# Nanobody substitutions against a DUF4926 domain-containing protein

Target, a DUF4926 domain-containing protein: MNEVTNPELGAELGLAPGDTVEMVTDEWDFVAEKGERGKITHFLLDAGTTFVYVLFGDAHFPFTADEIKKVEVGQ

Starting nanobody, numbered sequentially along its chain: QVQLQESGGGLVQAGGSLRLSCAASGSIAGVLMATWYRQAPGKQREWVATMLSSGITEYASSVEGRFTLSRDNAKNTVYLQMNSLKPEDTAVYYCNLKIGITHYWGQGTQVTVSS

Folding the sequences together gives this model.
């Protein structure tokens, strides 16, 4: 299987595929605005850094954990 | 601390090619992400392409198959090869380098594609 979610990578960050996250930085405002919410699709380990792929509307983009925060259930 | 300068823009006819450069004032070996985005007059900024530290690339659907990212660590430079250019590609192109949690931005280079 070549298209995987890599949930073990997310678990070390307290994140899982399908989680709702919120943008916490202005640095990627051409992808998603600060405060905008998206869904985690999968994780990728690249050169020692875990990237969190998030779908914000129709934009699918890799973030580092410091750029997003998990929205708890019921939010 | 890191300064970026984009270059390589210009006027080109539709169907033509350009190679943009994003030259950094220091080593790019520690860069986590290198990103190009663009802005046409009166329009919102638009993501174009991103390269991760290992060389993995992601492209916006509007440019996939036509644009290619690459880098030369010895020259501290990231490149955007733009082929099959369309008038819709007309914009100021900017690069961004993410090192750790810090982003660095350039001043942009103008690309104009005439029909």
């Amino acid at each position: 299987m070549n298209e995987v979610t890599n949930p073990e990578l997310g678990a070390e960050l307290g994140l899982a595929p399908g989680d709702t996250v919120e943008m916490v930085t202005d640095e990627w405002d051409f992808v998603a605005e600060k405060g905008e919410r998206g869904k985690i699709t999968h994780f990728l380990l690249d050169a020692g850094t875990t990237f969190v792929y998030v779908l914000f509307g129709d934009a699918h983009f890799p973030f580092t954990a410091d750029e997003i925060k998990k929205v708890e259930v019921g939010q | 601390q890191v300064q970026l300068q984009e270059s390589g823009g210009g006027l080109v006819q539709a169907g033509g090619s350009l190679r943009l450069s994003c030259a950094a004032s220091g080593s790019i070996a520690g860069v986590l992400m290198a990103t190009w985005y663009r802005q046409a007059p009166g329009k919102q900024r638009e993501w174009v392409a991103t390269m991760l530290s290992s060389g993995i690339t992601e492209y916006a659907s509007s440019v996939e198959g036509r644009f290619t990212l690459s880098r030369d660590n010895a020259k501290n430079t990231v490149y955007l090869q733009m082929n099959s250019l369309k008038p819709e590609d007309t914009a100021v192109y900017y690069c961004n380098l993410k090192i750790g949690i810090t982003h660095y931005w350039g001043q942009g280079t103008q690309v104009t594609v005439s029909s």

Every statement about binding here comes from a prediction, and the structures, like the outcomes, are computed rather than measured.

## CDR2 near target Leu44 and Asp46

The first variant changes binder isoleucine 56 to leucine. Ile56 only grazes target Leu44 and Asp46. The substitution is predicted to be unfavorable for binding, so the starting design remains the current lead.

Leu56 makes similarly faint contacts and also brushes target Tyr53. Elsewhere, binder Met33 loses its packing against target Pro62, as does binder Thr35 against target Phe30. These indirect losses may matter more than the local change.

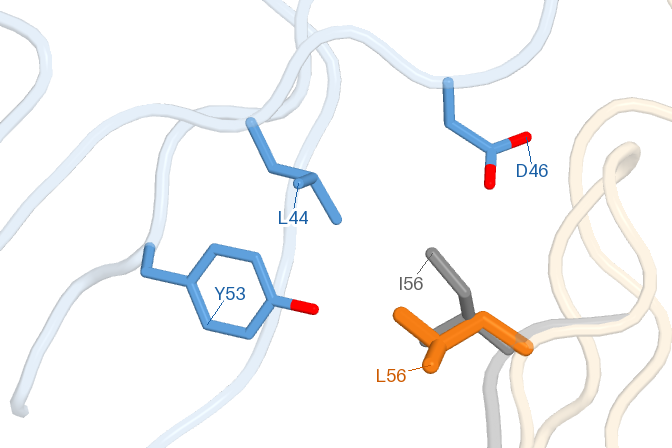
Isoleucine 56 to leucine, with the old side chain in gray, the new one in orange, and target Leu44, Asp46 and Tyr53 in blue. Only one of the repeated predictions is pictured each time, with dashes for its possible hydrogen bonds; the text follows the consensus of the predictions, so the two can differ.

Serine 54 to alanine alters a binder residue that hydrogen-bonds to target Asp46 through both its backbone and its hydroxyl. Predicted affinity for the target worsens.

Ala54 keeps only the backbone bond. Binder Ser53 gains a hydrogen bond to target Asp46, while binder His103 loses one to target Glu67. The hydroxyl at 54 is probably a well-placed donor for the carboxylate, and its neighbor seems unable to stand in for it.

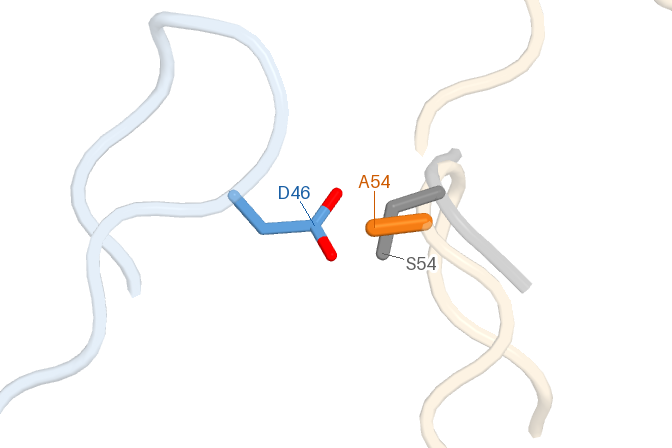
Serine 54 to alanine, beside target Asp46.

## CDR1 and CDR2 around target Phe51

In CDR1, methionine 33 to tryptophan replaces a side chain that lies against target Trp28, Phe51, Phe61 and Pro62. The modelled interaction between the target and this variant suffers greatly.

Trp33 keeps those partners and reaches target Phe63, but the surrounding contacts rearrange. Binder Thr35 leaves target Trp28 and Phe30 for Phe61, and binder Arg45 exchanges its salt bridge with target Asp29 for a bond to the Phe30 backbone. The rigid indole may be too bulky to fit without displacing its neighbors.

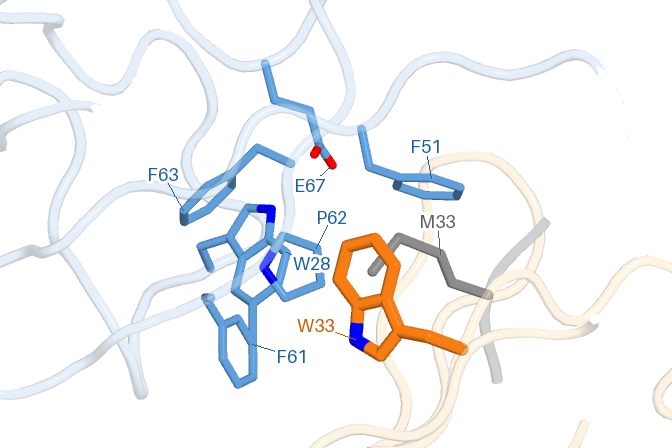
Methionine 33 to tryptophan, among target Trp28, Phe51, Phe61, Pro62 and Phe63.

Leucine 52 to lysine changes a CDR2 residue that rests on target Asp46 and Phe51. The computed verdict is that it destabilizes binding.

Lys52 retains both contacts and adds a hydrogen bond to target Tyr53, so the contacts alone do not explain the result. One possibility is that partly burying a charge beside an aromatic ring costs more than the new bond returns.

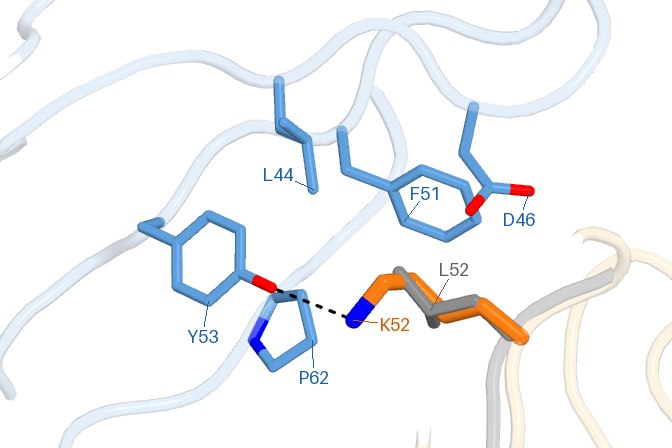
Leucine 52 to lysine, with target Asp46, Phe51 and Tyr53.

## CDR3 and CDR1 near target Trp28, Thr49 and Glu67

In CDR3, histidine 103 to tyrosine replaces a ring that contacts target Glu27 and Trp28 and hydrogen-bonds to Glu67. The substitution is predicted to be favorable for binding, and this variant becomes the current lead.

Tyr103 has the same partners as the histidine. Binder Asn96 now meets target Trp28, while binder Lys98 and Ile101 lose their packing against target Thr64 and Asp66, respectively. A hydroxyl may suit these acidic surroundings, or the loop may settle differently, but the contacts give no clear cause.

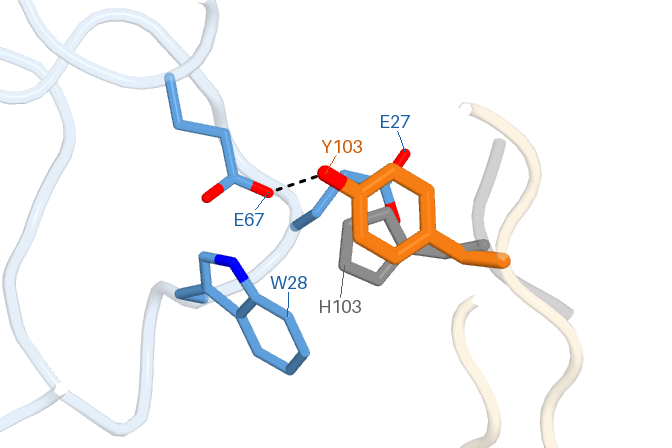
Histidine 103 to tyrosine, with target Glu27, Trp28 and Glu67.

Leucine 32 to serine changes a CDR1 residue that has only glancing contact with target Thr49 and Phe51 in the current lead. Predicted affinity falls sharply.

Ser32 just brushes target Phe51, and neighboring binder Met33 loses contact with target Pro62. These changes seem small for so large an effect. Leu32 may help hold the loop in shape, a role that contacts with the target would not reveal.

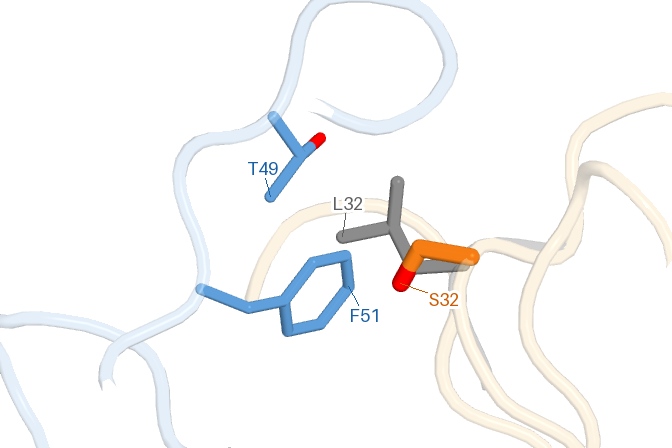
Leucine 32 to serine, near target Thr49 and Phe51.

Tyrosine 103 to serine removes the binder ring that sits against target Glu27 and Trp28 and bonds to Glu67. The modelled interaction is essentially unaffected, and the current lead keeps Tyr103.

Ser103 gives up those contacts for a hydrogen bond to target Glu27, while binder Trp105 picks up packing against target Trp28. An aromatic ring at 103 therefore appears dispensable. Serine and tyrosine each offer a hydroxyl to a target glutamate, which may be why they fare alike.

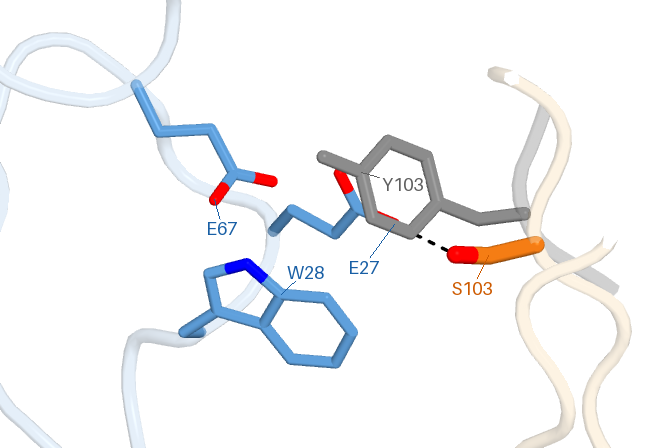
Tyrosine 103 to serine, with target Glu27, Trp28 and Glu67.

Methionine 33 to arginine puts a charged side chain where binder Met33 touches target Trp28, Phe51, Phe61 and Pro62. The computed verdict is stabilizing for binding, and the current lead now carries Arg33 along with Tyr103.

Arg33 no longer contacts target Trp28, but it lies along Phe51 and Phe61, hydrogen-bonds to the Pro62 backbone and forms a salt bridge with Glu67. In the binder framework, Gln44 gains a hydrogen bond to target Glu33, and Arg45 gains one to the backbone of target Glu27. Arginine probably suits the site because its hydrocarbon stem covers the aromatic surface while its charged tip reaches polar partners beyond.

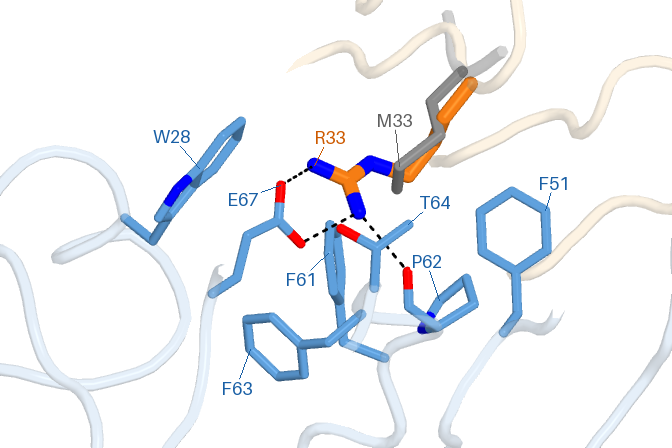
Methionine 33 to arginine, among target Trp28, Phe51, Phe61, Pro62 and Glu67.

## The target strands carrying Leu44, Phe51 and Pro62

Leucine 52 to isoleucine moves the branch point of a binder side chain that now contacts target Asp46, Phe51 and Pro62. The substitution is predicted to be about neutral for binding, and Leu52 stays.

Ile52 keeps the same partners. Binder Glu58 loses its hydrogen bond to target Tyr53, while gains elsewhere include one from binder Ser53 to target Asp46. An aliphatic side chain of the same size seems to fill this space equally well.

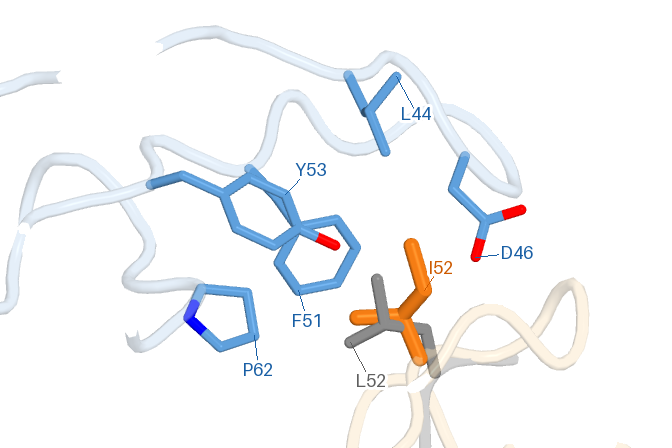
Leucine 52 to isoleucine, with target Asp46, Phe51, Tyr53 and Pro62.

Leucine 52 to tryptophan places an aromatic side chain where the binder's leucine meets target Asp46, Phe51 and Pro62. Predicted affinity worsens by a wide margin.

The variant cannot be placed reliably on the target, so its contacts are unknown. A plausible explanation is that the indole overfills a leucine-sized space.

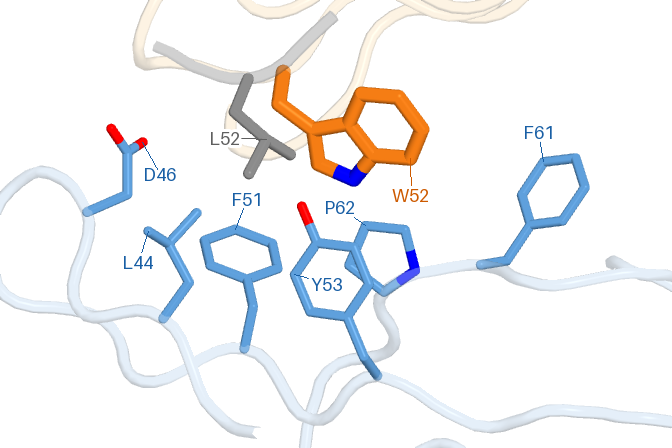
Leucine 52 to tryptophan, with target Asp46, Phe51, Phe61 and Pro62.

Arginine 33 to valine replaces the binder residue that spans target Phe51 and Phe61 and bonds to Glu67 and the Pro62 backbone. The modelled interaction suffers severely.

Val33 touches target Trp28 and Phe51 but can make neither polar link. Binder Gln44, Arg45 and Trp47 also lose hydrogen bonds to target Glu33, Glu27 and Phe30, respectively. Valine lacks arginine's reach and charge, and their absence appears to loosen the framework contacts too.

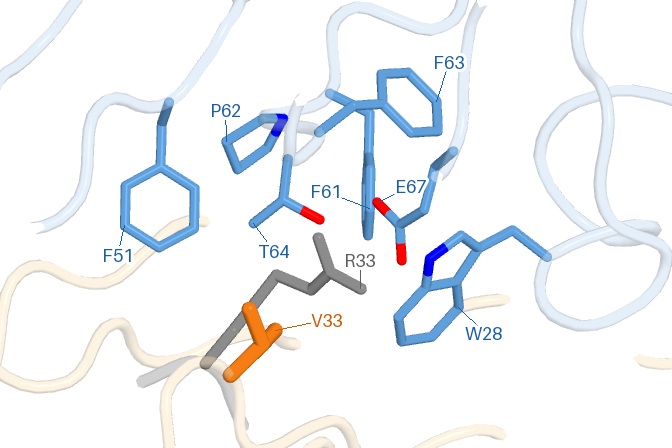
Arginine 33 to valine, among target Trp28, Phe51, Phe61, Pro62 and Glu67.

Isoleucine 56 to phenylalanine changes a CDR2 residue that rests against target Leu44 in the current lead. The prediction classes it as destabilizing for binding.

Phe56 also rests against target Leu44, and nothing changes elsewhere, leaving the result unexplained by contacts. Since leucine also fares worse here, the position may prefer isoleucine's beta-branched shape.

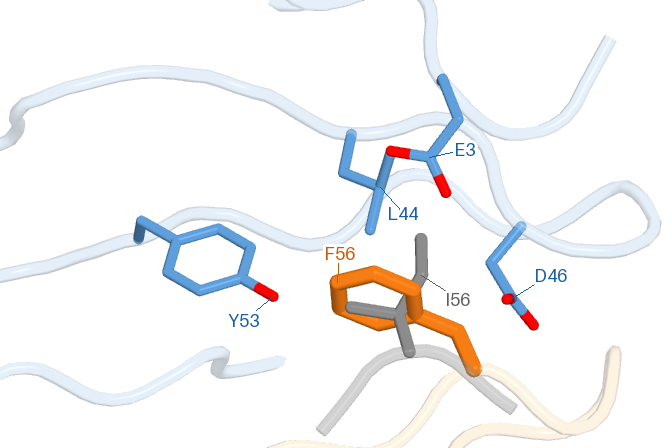
Isoleucine 56 to phenylalanine, with target Leu44, Asp46 and Tyr53.

Leucine 52 to proline substitutes a cyclic residue for the binder side chain that covers target Asp46, Phe51 and Pro62. It is predicted to be strongly unfavorable for binding.

No trustworthy arrangement of the complex emerges, so new contacts cannot be assigned. Proline has less reach than leucine, restricts the backbone and lacks an amide hydrogen, any of which could disturb how CDR2 meets the target.

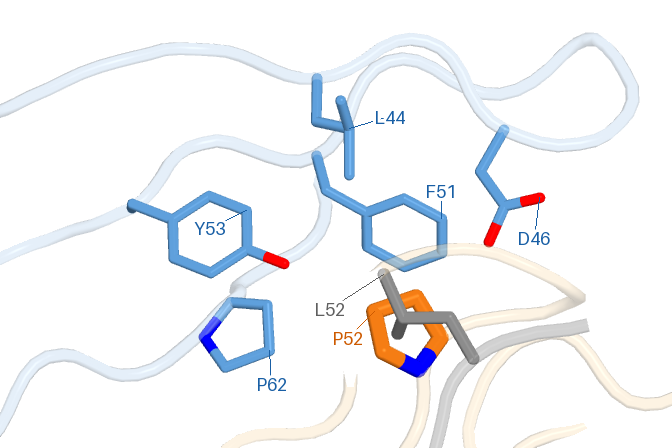
Leucine 52 to proline, with target Asp46, Phe51 and Pro62.

## CDR2 and CDR1 at target Asp46, Phe30 and Glu67

Serine 53 to glycine removes the side chain of a binder residue that bonds to target Asp46 through its backbone. Predicted affinity is roughly maintained, and the current lead keeps its serine.

Gly53 preserves the bond, and the only contact lost is between binder Asn96 and target Trp28. The position probably tolerates glycine because its main chain does the work, whereas binder Ser54 also uses its hydroxyl.

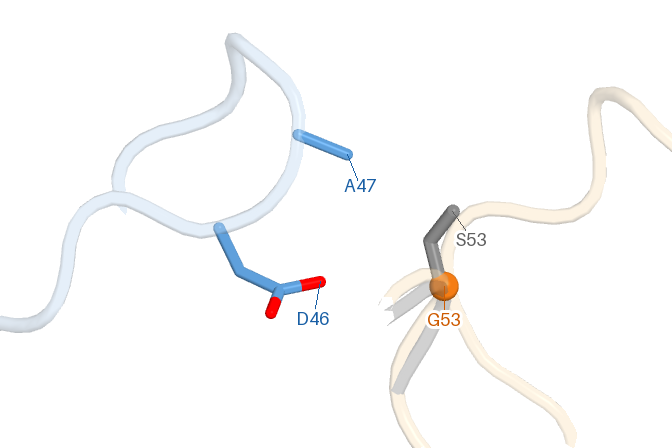
Serine 53 to glycine, beside target Asp46 and Ala47.

Threonine 35 to serine takes a methyl group from a CDR1 residue that sits against target Phe30. The computed verdict is destabilizing for binding.

Ser35 loses that contact and only skims target Phe61. Binder Arg45 loses its salt bridge with target Asp29 and its bond to the Glu27 backbone, and binder Gln44 loses its bond to target Glu33. The methyl group may help seat target Phe30 and, with it, the polar residues nearby.

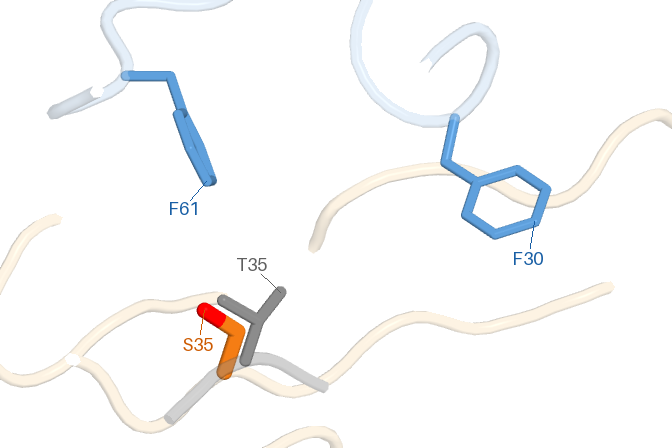
Threonine 35 to serine, with target Phe30 and Phe61.

Arginine 33 to tyrosine puts a phenol ring in place of the binder side chain that lies on target Phe51 and Phe61, bonds to the Pro62 backbone and pairs with Glu67. The modelled interaction suffers greatly.

Tyr33 contacts target Trp28, Phe51 and Glu67 and hydrogen-bonds to Trp28 and Glu67. However, the salt bridge and backbone bond are gone, along with the same framework hydrogen bonds lost with valine. Reaching target Glu67 is apparently not enough, and arginine's charge and flexibility are likely to matter.

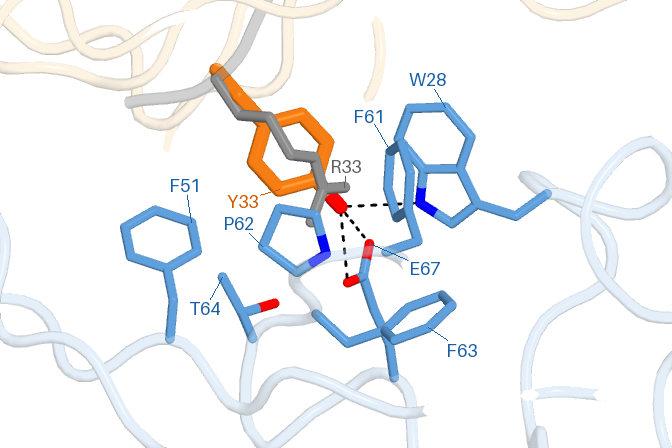
Arginine 33 to tyrosine, among target Trp28, Phe51, Phe61, Pro62 and Glu67.

## The whole interface

The best design combines histidine 103 to tyrosine with methionine 33 to arginine. It is predicted to bind far better than the starting nanobody, and its interface is modelled with confidence.

Final sequence: QVQLQESGGGLVQAGGSLRLSCAASGSIAGVLRATWYRQAPGKQREWVATMLSSGITEYASSVEGRFTLSRDNAKNTVYLQMNSLKPEDTAVYYCNLKIGITYYWGQGTQVTVSS

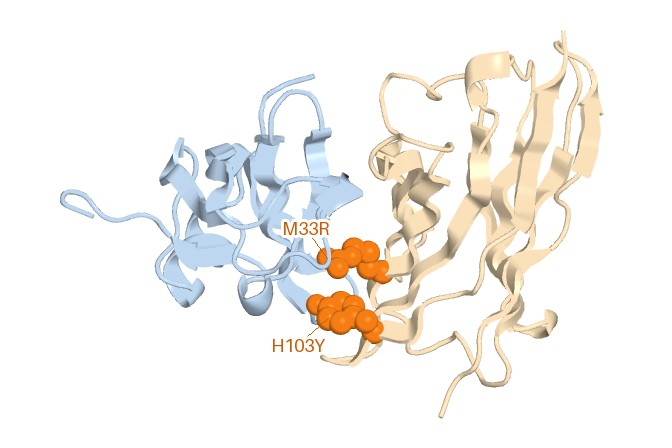
The final complex, with the target in pale blue, the binder in pale orange, and the substituted binder side chains Arg33 and Tyr103 as orange spheres.

The predictions favor a binder that covers the target's aromatic residues while offering donors and positive charges to the acidic residues around them. At binder position 33 they favor arginine, which does both across target Phe51, Phe61 and Glu67. At 103, tyrosine is preferred to histidine, and serine does about as well as tyrosine.

In CDR2, the predictions favor leucine or isoleucine at 52, serine at 54 to bond with target Asp46, and isoleucine at 56, while 53 accepts serine or glycine. In CDR1 they favor keeping Leu32 and Thr35. Binder Tyr37, Arg45, Trp47 and Trp105 surround target Phe30, and binder Arg45 and Lys98 form salt bridges with target Asp29 and Glu67, respectively, although no variant tests these positions.

The substitutions to avoid, by these predictions, are large aromatics or valine at binder position 33, lysine, tryptophan or proline at 52, alanine at 54, leucine or phenylalanine at 56, and serine at 32 or 35.